The binder covered a patch on the anti-sigma factor antagonist from Thermomonospora formed by two helical stretches and nearby loops, with a mix of hydrophobic, small polar and basic side chains. All structures and gains or losses in binding described here came from computation, and none was checked by experiment.

Target sequence: MRKVLTNEPQLDIATEAAADTNGWVIIRATGELDLATAPRLLEHVTGLTEDHRCPHVVLDLADLGFCDSTGLGTLITLHKRMQAAAGVLVLAGLTGQPLDLLARTGMDRRLALAADVAAATARSA

Starting minibinder, 94 residues: GEKEREKGIGEAAKAYNKAAPVLPKEERKELLSLVLQLIFIITKLKPKKMIKFFKKLIKLINKMKNAKPKDREAVLNELEELIIEVFHADFDAN

Computed backbone of the complex, before any changes:
Amino acid sequence: MRKVLTNEPQLDIATEAAADTNGWVIIRATGELDLATAPRLLEHVTGLTEDHRCPHVVLDLADLGFCDSTGLGTLITLHKRMQAAAGVLVLAGLTGQPLDLLARTGMDRRLALAADVAAATARSA
Amino acid sequence: GEKEREKGIGEAAKAYNKAAPVLPKEERKELLSLVLQLIFIITKLKPKKMIKFFKKLIKLINKMKNAKPKDREAVLNELEELIIEVFHADFDAN
């Protein structure tokens, strides 16, 4: 049996199955958003919203521990895709290094942020 | 499109390869990190903006190569400022 050191990407993505999200799709991303993991997030969010009119998505990032320039570029792409579909993307729960990156780049004032999922889904209610 | 992307990447790589030998190990590593980040985010832009930002990147790589040791930190700061410019250009594009 060969010994394999797997470089599995360190990002878990889950769609929230909770009842009554006020019409929002809640997607939780846990771990690290970088070159290795960004394609999975992009495909997951796009796949869930591709055929929806005016998709409203909360991306719960409370447990996102790392985000680099590739990760931020992916968030910008997702924002644009939601905007093009007349929907919205809200980033919820950002703290630590990922929030510092957004602040340092000024993207915290351009992307829609909320303190947590509850605050994000209360929009338009 | 693809032609401009390949040309920009190739020219930026060429500029880096000329600059790297004149830099101490730590500054070479910092420059490479910024150059790779910039290549990734610039190649997401439409061709007109992509050409514009590759020219800026190559100019700063050459500036780093020619800078006196005391001035290199300022050039690295200019490269970080360029990253921010590219993010805003990406955001503003439809």

The binder met this patch mainly through helices 2 and 4. Each candidate was made from the best design so far, the parent sequence, and compared with it. Swaps always refer to the binder.

The first candidate was I41L/K44Y/F87N. On helix 2, Ile41 had grazed target Ser69, and Lys44 had hydrogen-bonded to target Thr77 and the Gly73 backbone. On helix 4, Phe87 had rested against target Ser69, Leu72, Ile76 and Thr105. The candidate scored far below the parent sequence and could not be placed reliably on the target. Losing hydrogen bonds and hydrophobic packing together was probably too costly.

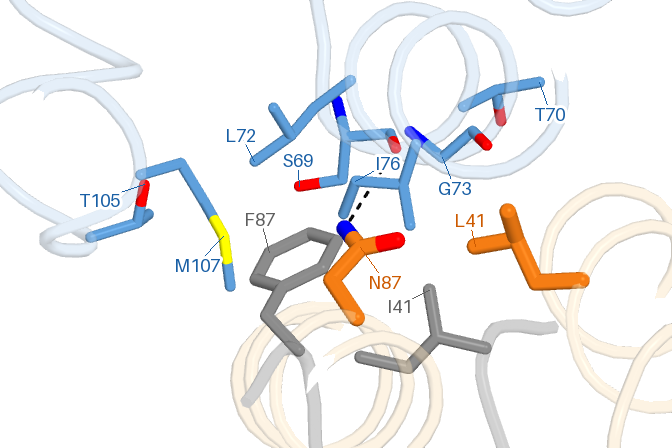
F87N and I41L, with old side chains gray and new ones orange, near target Ser69, Leu72, Ile76 and Thr105 in blue. The close-ups each come from a single predicted structure, whose polar contacts are dashed; some don't hold up in repeat predictions, and the text doesn't count them.

F40L/K44N/A93V changed Lys44 along with Phe40 on helix 2, which had lain against target Leu35 and Thr70, and Ala93 in the tail, whose backbone had hydrogen-bonded to target Lys80. The calculation strongly disfavored it, and no dependable complex emerged. Asparagine may be too short to reach lysine's partners, though that swap was not isolated.

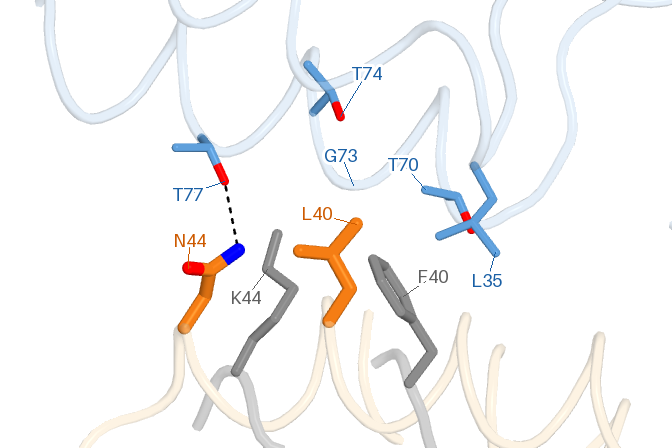
K44N and F40L beside target Leu35, Thr70, Gly73 and Thr77.

In K44Q/H88F/F91V, Lys44 changed together with two helix 4 residues. His88 had hydrogen-bonded to target Arg110 and the Thr105 backbone, while Phe91 had nestled among target Ile76, His79, Met107, Arg110 and Leu111. This was a much poorer predicted binder, with an uncertain placement. Phenylalanine cannot make histidine's hydrogen bonds and valine fills less space than a ring, so either could have contributed.

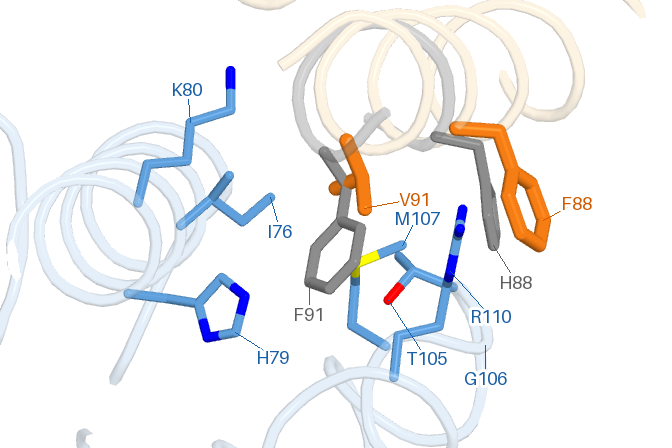
F91V and H88F, laid onto the earlier design's pose, near target Ile76, His79, Met107 and Arg110.

D92L replaced the helix 4 aspartate that had formed a salt bridge with target Arg110. By the model, it was less likely to bind. Leu92 only brushed Arg110, and the binder shifted, picking up contacts with target Arg2 while Lys44 lost its hydrogen bonds. The charge pair probably helped hold the binder in register.

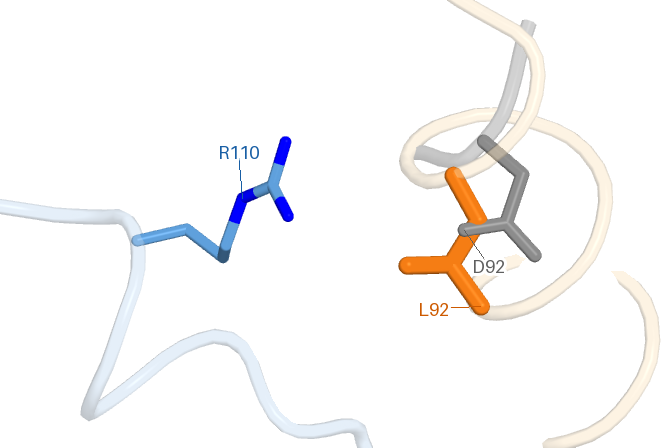
D92L beside target Arg110, with the old binder laid onto the new pose.

I84L altered a helix 4 residue that had leaned on target Thr105. It was far inferior by the score. Leu84 still met Thr105 and binder Asn94 reached target Lys80, but the Lys44 hydrogen bonds disappeared. Moving the side chain's branch point may have changed how the helices sat on the target.

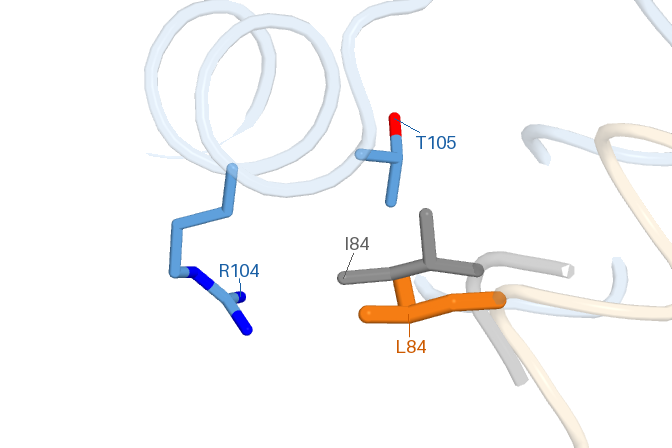
I84L near target Arg104 and Thr105.

I84W put tryptophan in place of the same isoleucine beside target Thr105. It scored far below the parent sequence and gave no trustworthy binding mode. The bulky ring plausibly did not fit there.

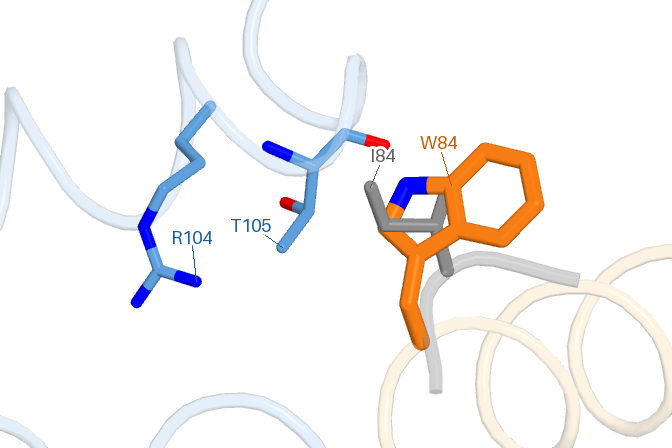
I84W near target Arg104 and Thr105.

F40V/F87M/F91L exchanged the phenylalanines that had covered target Leu35 and the surface around Ile76. The calculation disfavored it. Val40 hardly reached Leu35, Met87 lost target Thr105, and Leu91 lost target His79 and Leu111. Thinner packing was a likely cause, although the cost could not be assigned to one swap.

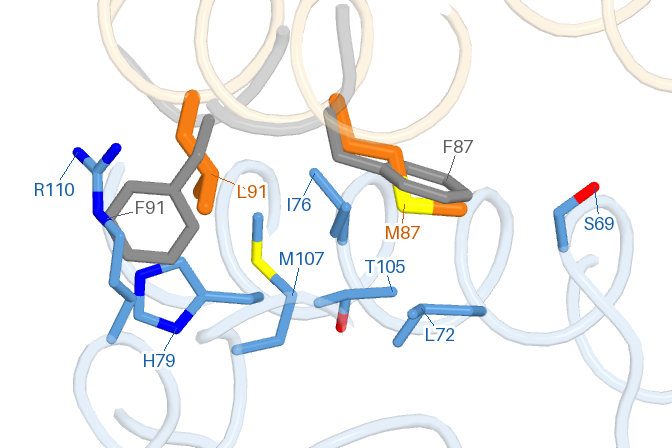
F91L and F87M among target Leu72, Ile76, His79, Thr105 and Met107.

Next came F40Y/I84A/A93K, at positions that had touched target Leu35 and Thr70, Thr105, and Lys80, respectively. The result was a poorer predicted binder. Tyr40 and Ala84 kept those partners, but Lys93 brought a positive charge close to target Lys80, and binder Lys44 lost its hydrogen bonds. Repulsion and the missing bonds may have outweighed new contacts with target Ser69 and Gly73.

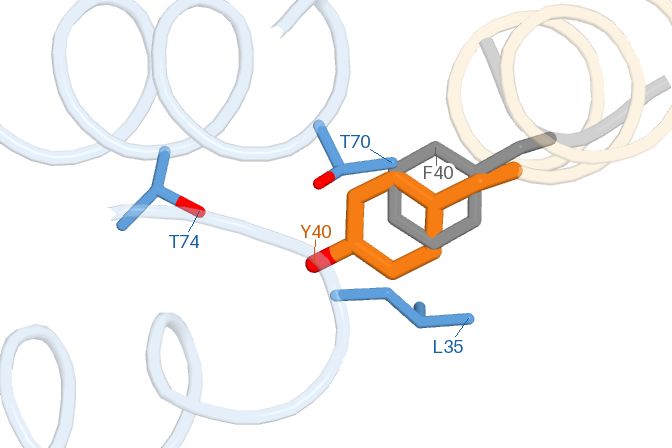
F40Y beside target Leu35, Thr70 and Thr74.

F40V/F87Y/A93P changed the rings that had faced target Leu35 and Leu72, plus the alanine bonded to target Lys80. The model rated it much less likely to bind and found no convincing pose. Tyrosine may have buried a hydroxyl against hydrophobic surface, or proline may have constrained the tail.

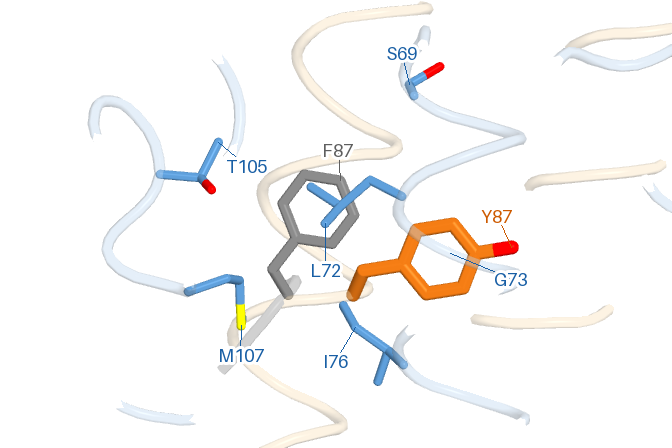
F87Y among target Ser69, Leu72, Ile76 and Thr105.

A93E changed only the tail alanine, whose backbone had bonded to target Lys80. It scored above the parent sequence and replaced it. Glu93 kept the backbone hydrogen bond without adding a salt bridge. Longer-range attraction to Lys80 was a reasonable explanation, consistent with the like-charge contact seen for lysine at this position.

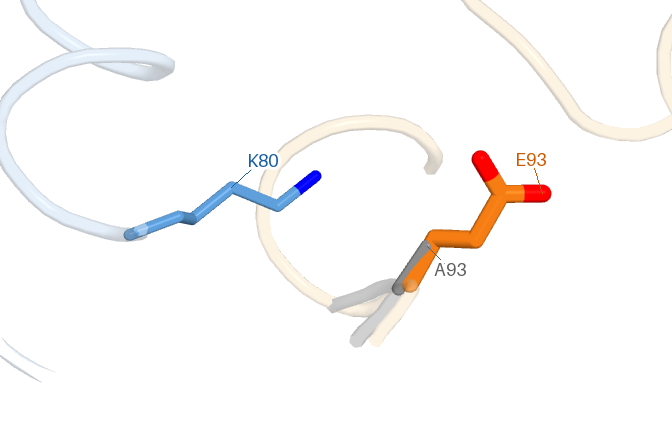
A93E beside target Lys80.

With Glu93 in place, Q37N shortened a helix 2 glutamine that had touched and hydrogen-bonded to target Ser69. It was inferior by the score. Asn37 stayed in contact but lost the bond, presumably because its amide fell one methylene short.

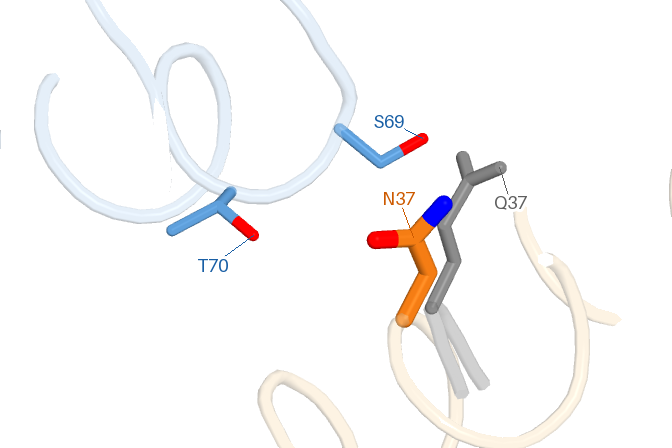
Q37N near target Ser69 and Thr70.

K44E reversed the charge of the lysine that had bonded to target Thr77 and the Gly73 backbone. It was heavily disfavored by the calculation, and its position on the target was unresolved. Lysine can donate hydrogen bonds to carbonyl and hydroxyl oxygens and a carboxylate cannot, which probably explained the drop.

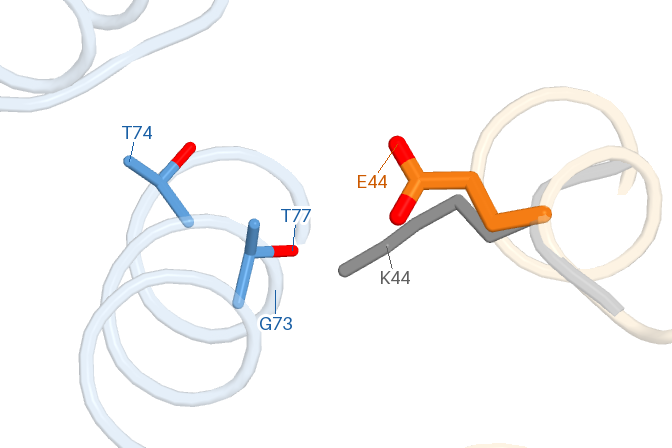
K44E, laid onto the earlier design's pose, near target Gly73, Thr74 and Thr77.

F40I replaced the ring lying against target Leu35 and Thr70. This gave a better predicted binder, and the swap was carried forward with A93E. Ile40 only skimmed Thr70, so the contacts did not explain the gain. Earlier changes here had all come bundled with other swaps, and so had never shown that the ring was needed.

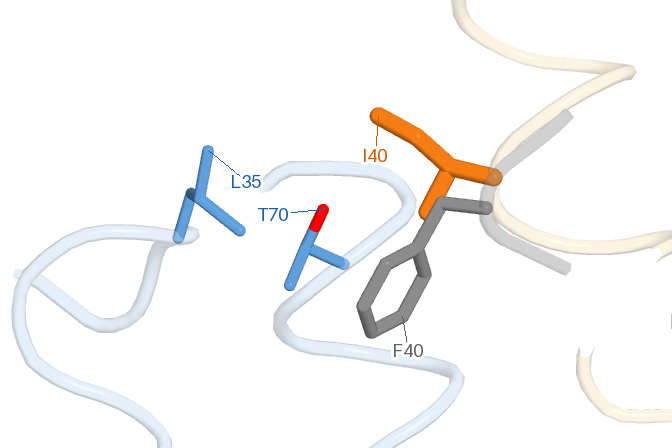
F40I beside target Leu35 and Thr70.

G1S/I41N/F87L involved the N-terminal glycine, which had no lasting target contact, Ile41 at the edge of target Ser69, and Phe87 against target Ser69, Leu72, Ile76 and Thr105. The calculation favored it, and all three swaps entered the parent sequence. Asn41 hydrogen-bonded to both the side chain and backbone of Ser69, while Leu87 left Ser69 but kept the other partners. Binder Gln37 gained target Asp68 and a bond to the Ser69 backbone, and Ile40 reached target Leu35. The smaller leucine may have made room for this polar network.

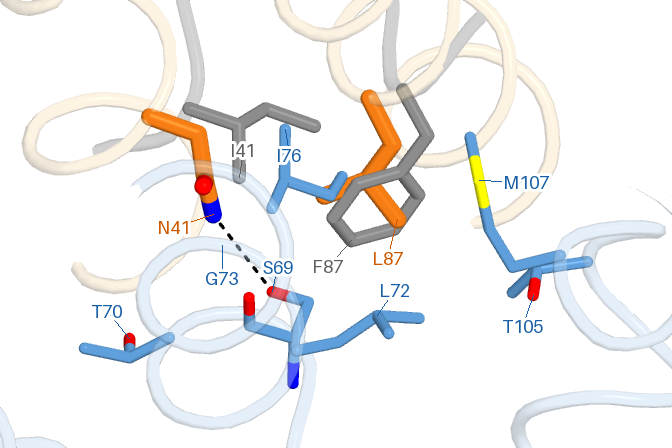
F87L and I41N near target Ser69, Leu72, Ile76 and Thr105.

K44E was then tried in this background, where Lys44 still bonded to target Gly73 and Thr77. It scored below the parent sequence. The complex could be modelled this time, but Glu44 found no stable partner and Leu87 lost target Thr105. The added bonds to target Ser69 may have cushioned the loss.

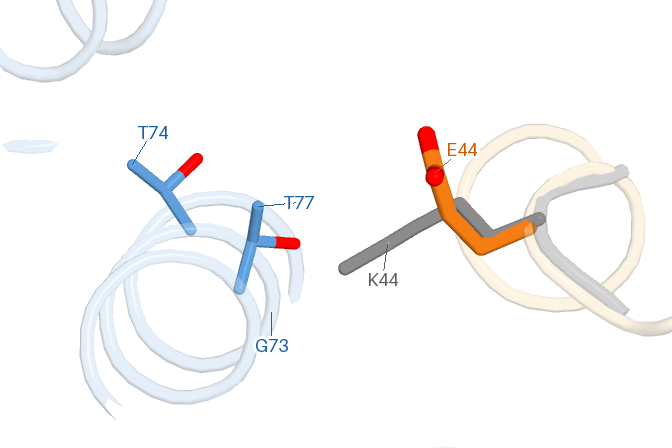
K44E near target Gly73, Thr74 and Thr77.

N41T replaced the asparagine that had bonded to the side chain and backbone of target Ser69. The candidate was less likely to bind, by the model. Thr41 made no persistent contact, and Leu87 again slipped off target Thr105. Polarity alone seemed insufficient without the reach and geometry of the amide.

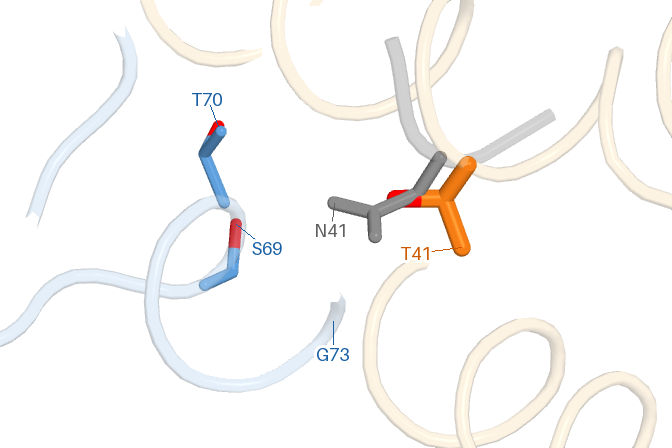
N41T beside target Ser69, Thr70 and Gly73.

Q37E/E80K/L87F changed Gln37, which had engaged target Asp68 and Ser69, Glu80 on helix 4, which had formed a salt bridge with target Arg104, and Leu87, which had met target Leu72, Ile76 and Thr105. It was a far poorer predicted binder. Glu37 kept a bond to the Ser69 side chain only, Lys80 had no steady partner, and Phe87 touched Ser69 again while Asn41 lost its bonds there. Crowding by the ring, an acid near Asp68 and the broken salt bridge could each have contributed.

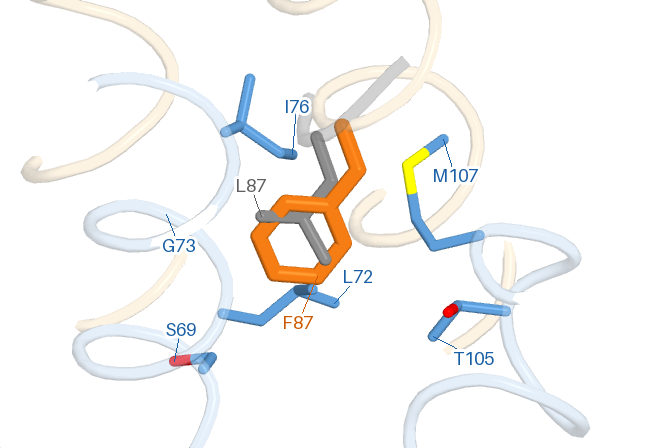
L87F among target Ser69, Leu72, Ile76 and Thr105.

The best design overall carried G1S/F40I/I41N/F87L/A93E. It scored far above the start, and its interface was predicted with confidence.

Final sequence: SEKEREKGIGEAAKAYNKAAPVLPKEERKELLSLVLQLIINITKLKPKKMIKFFKKLIKLINKMKNAKPKDREAVLNELEELIIEVLHADFDEN

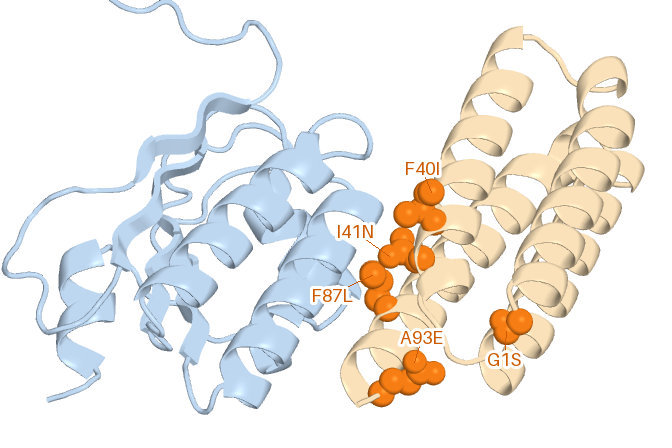
The final complex, with the target pale blue, the binder pale orange and side chains that differ from the start as orange spheres.

On helix 2, the predictions favored side chains able to donate hydrogen bonds at a suitable distance: Gln37 and Asn41 for target Ser69, and Lys44 for target Gly73 and Thr77. Beside them, isoleucine at 40 was preferred to phenylalanine near target Leu35.

On helix 4, they favored a hydrophobic face, with Ile84 on target Thr105, Leu87 on target Leu72, Ile76 and Thr105, and Phe91 among target Ile76, His79, Met107 and Leu111. Around that face, binder Glu80, Asp90 and Asp92 paired with target Arg104, Lys80 and Arg110, respectively, Glu93 added negative charge near Lys80, and His88 hydrogen-bonded to target Thr105 and Arg110. The evidence for binder positions 80, 87, 88 and 91 came only from combined swaps, and Asp90 was never varied.

By these predictions, the changes to avoid were shortening Gln37, trading Asn41 for threonine, reversing the charge of Lys44, putting leucine or tryptophan at 84, and replacing the acid at 92 with leucine. More tentatively, the same went for polar groups at 87, smaller side chains at 91, and positive charges facing the target's basic residues.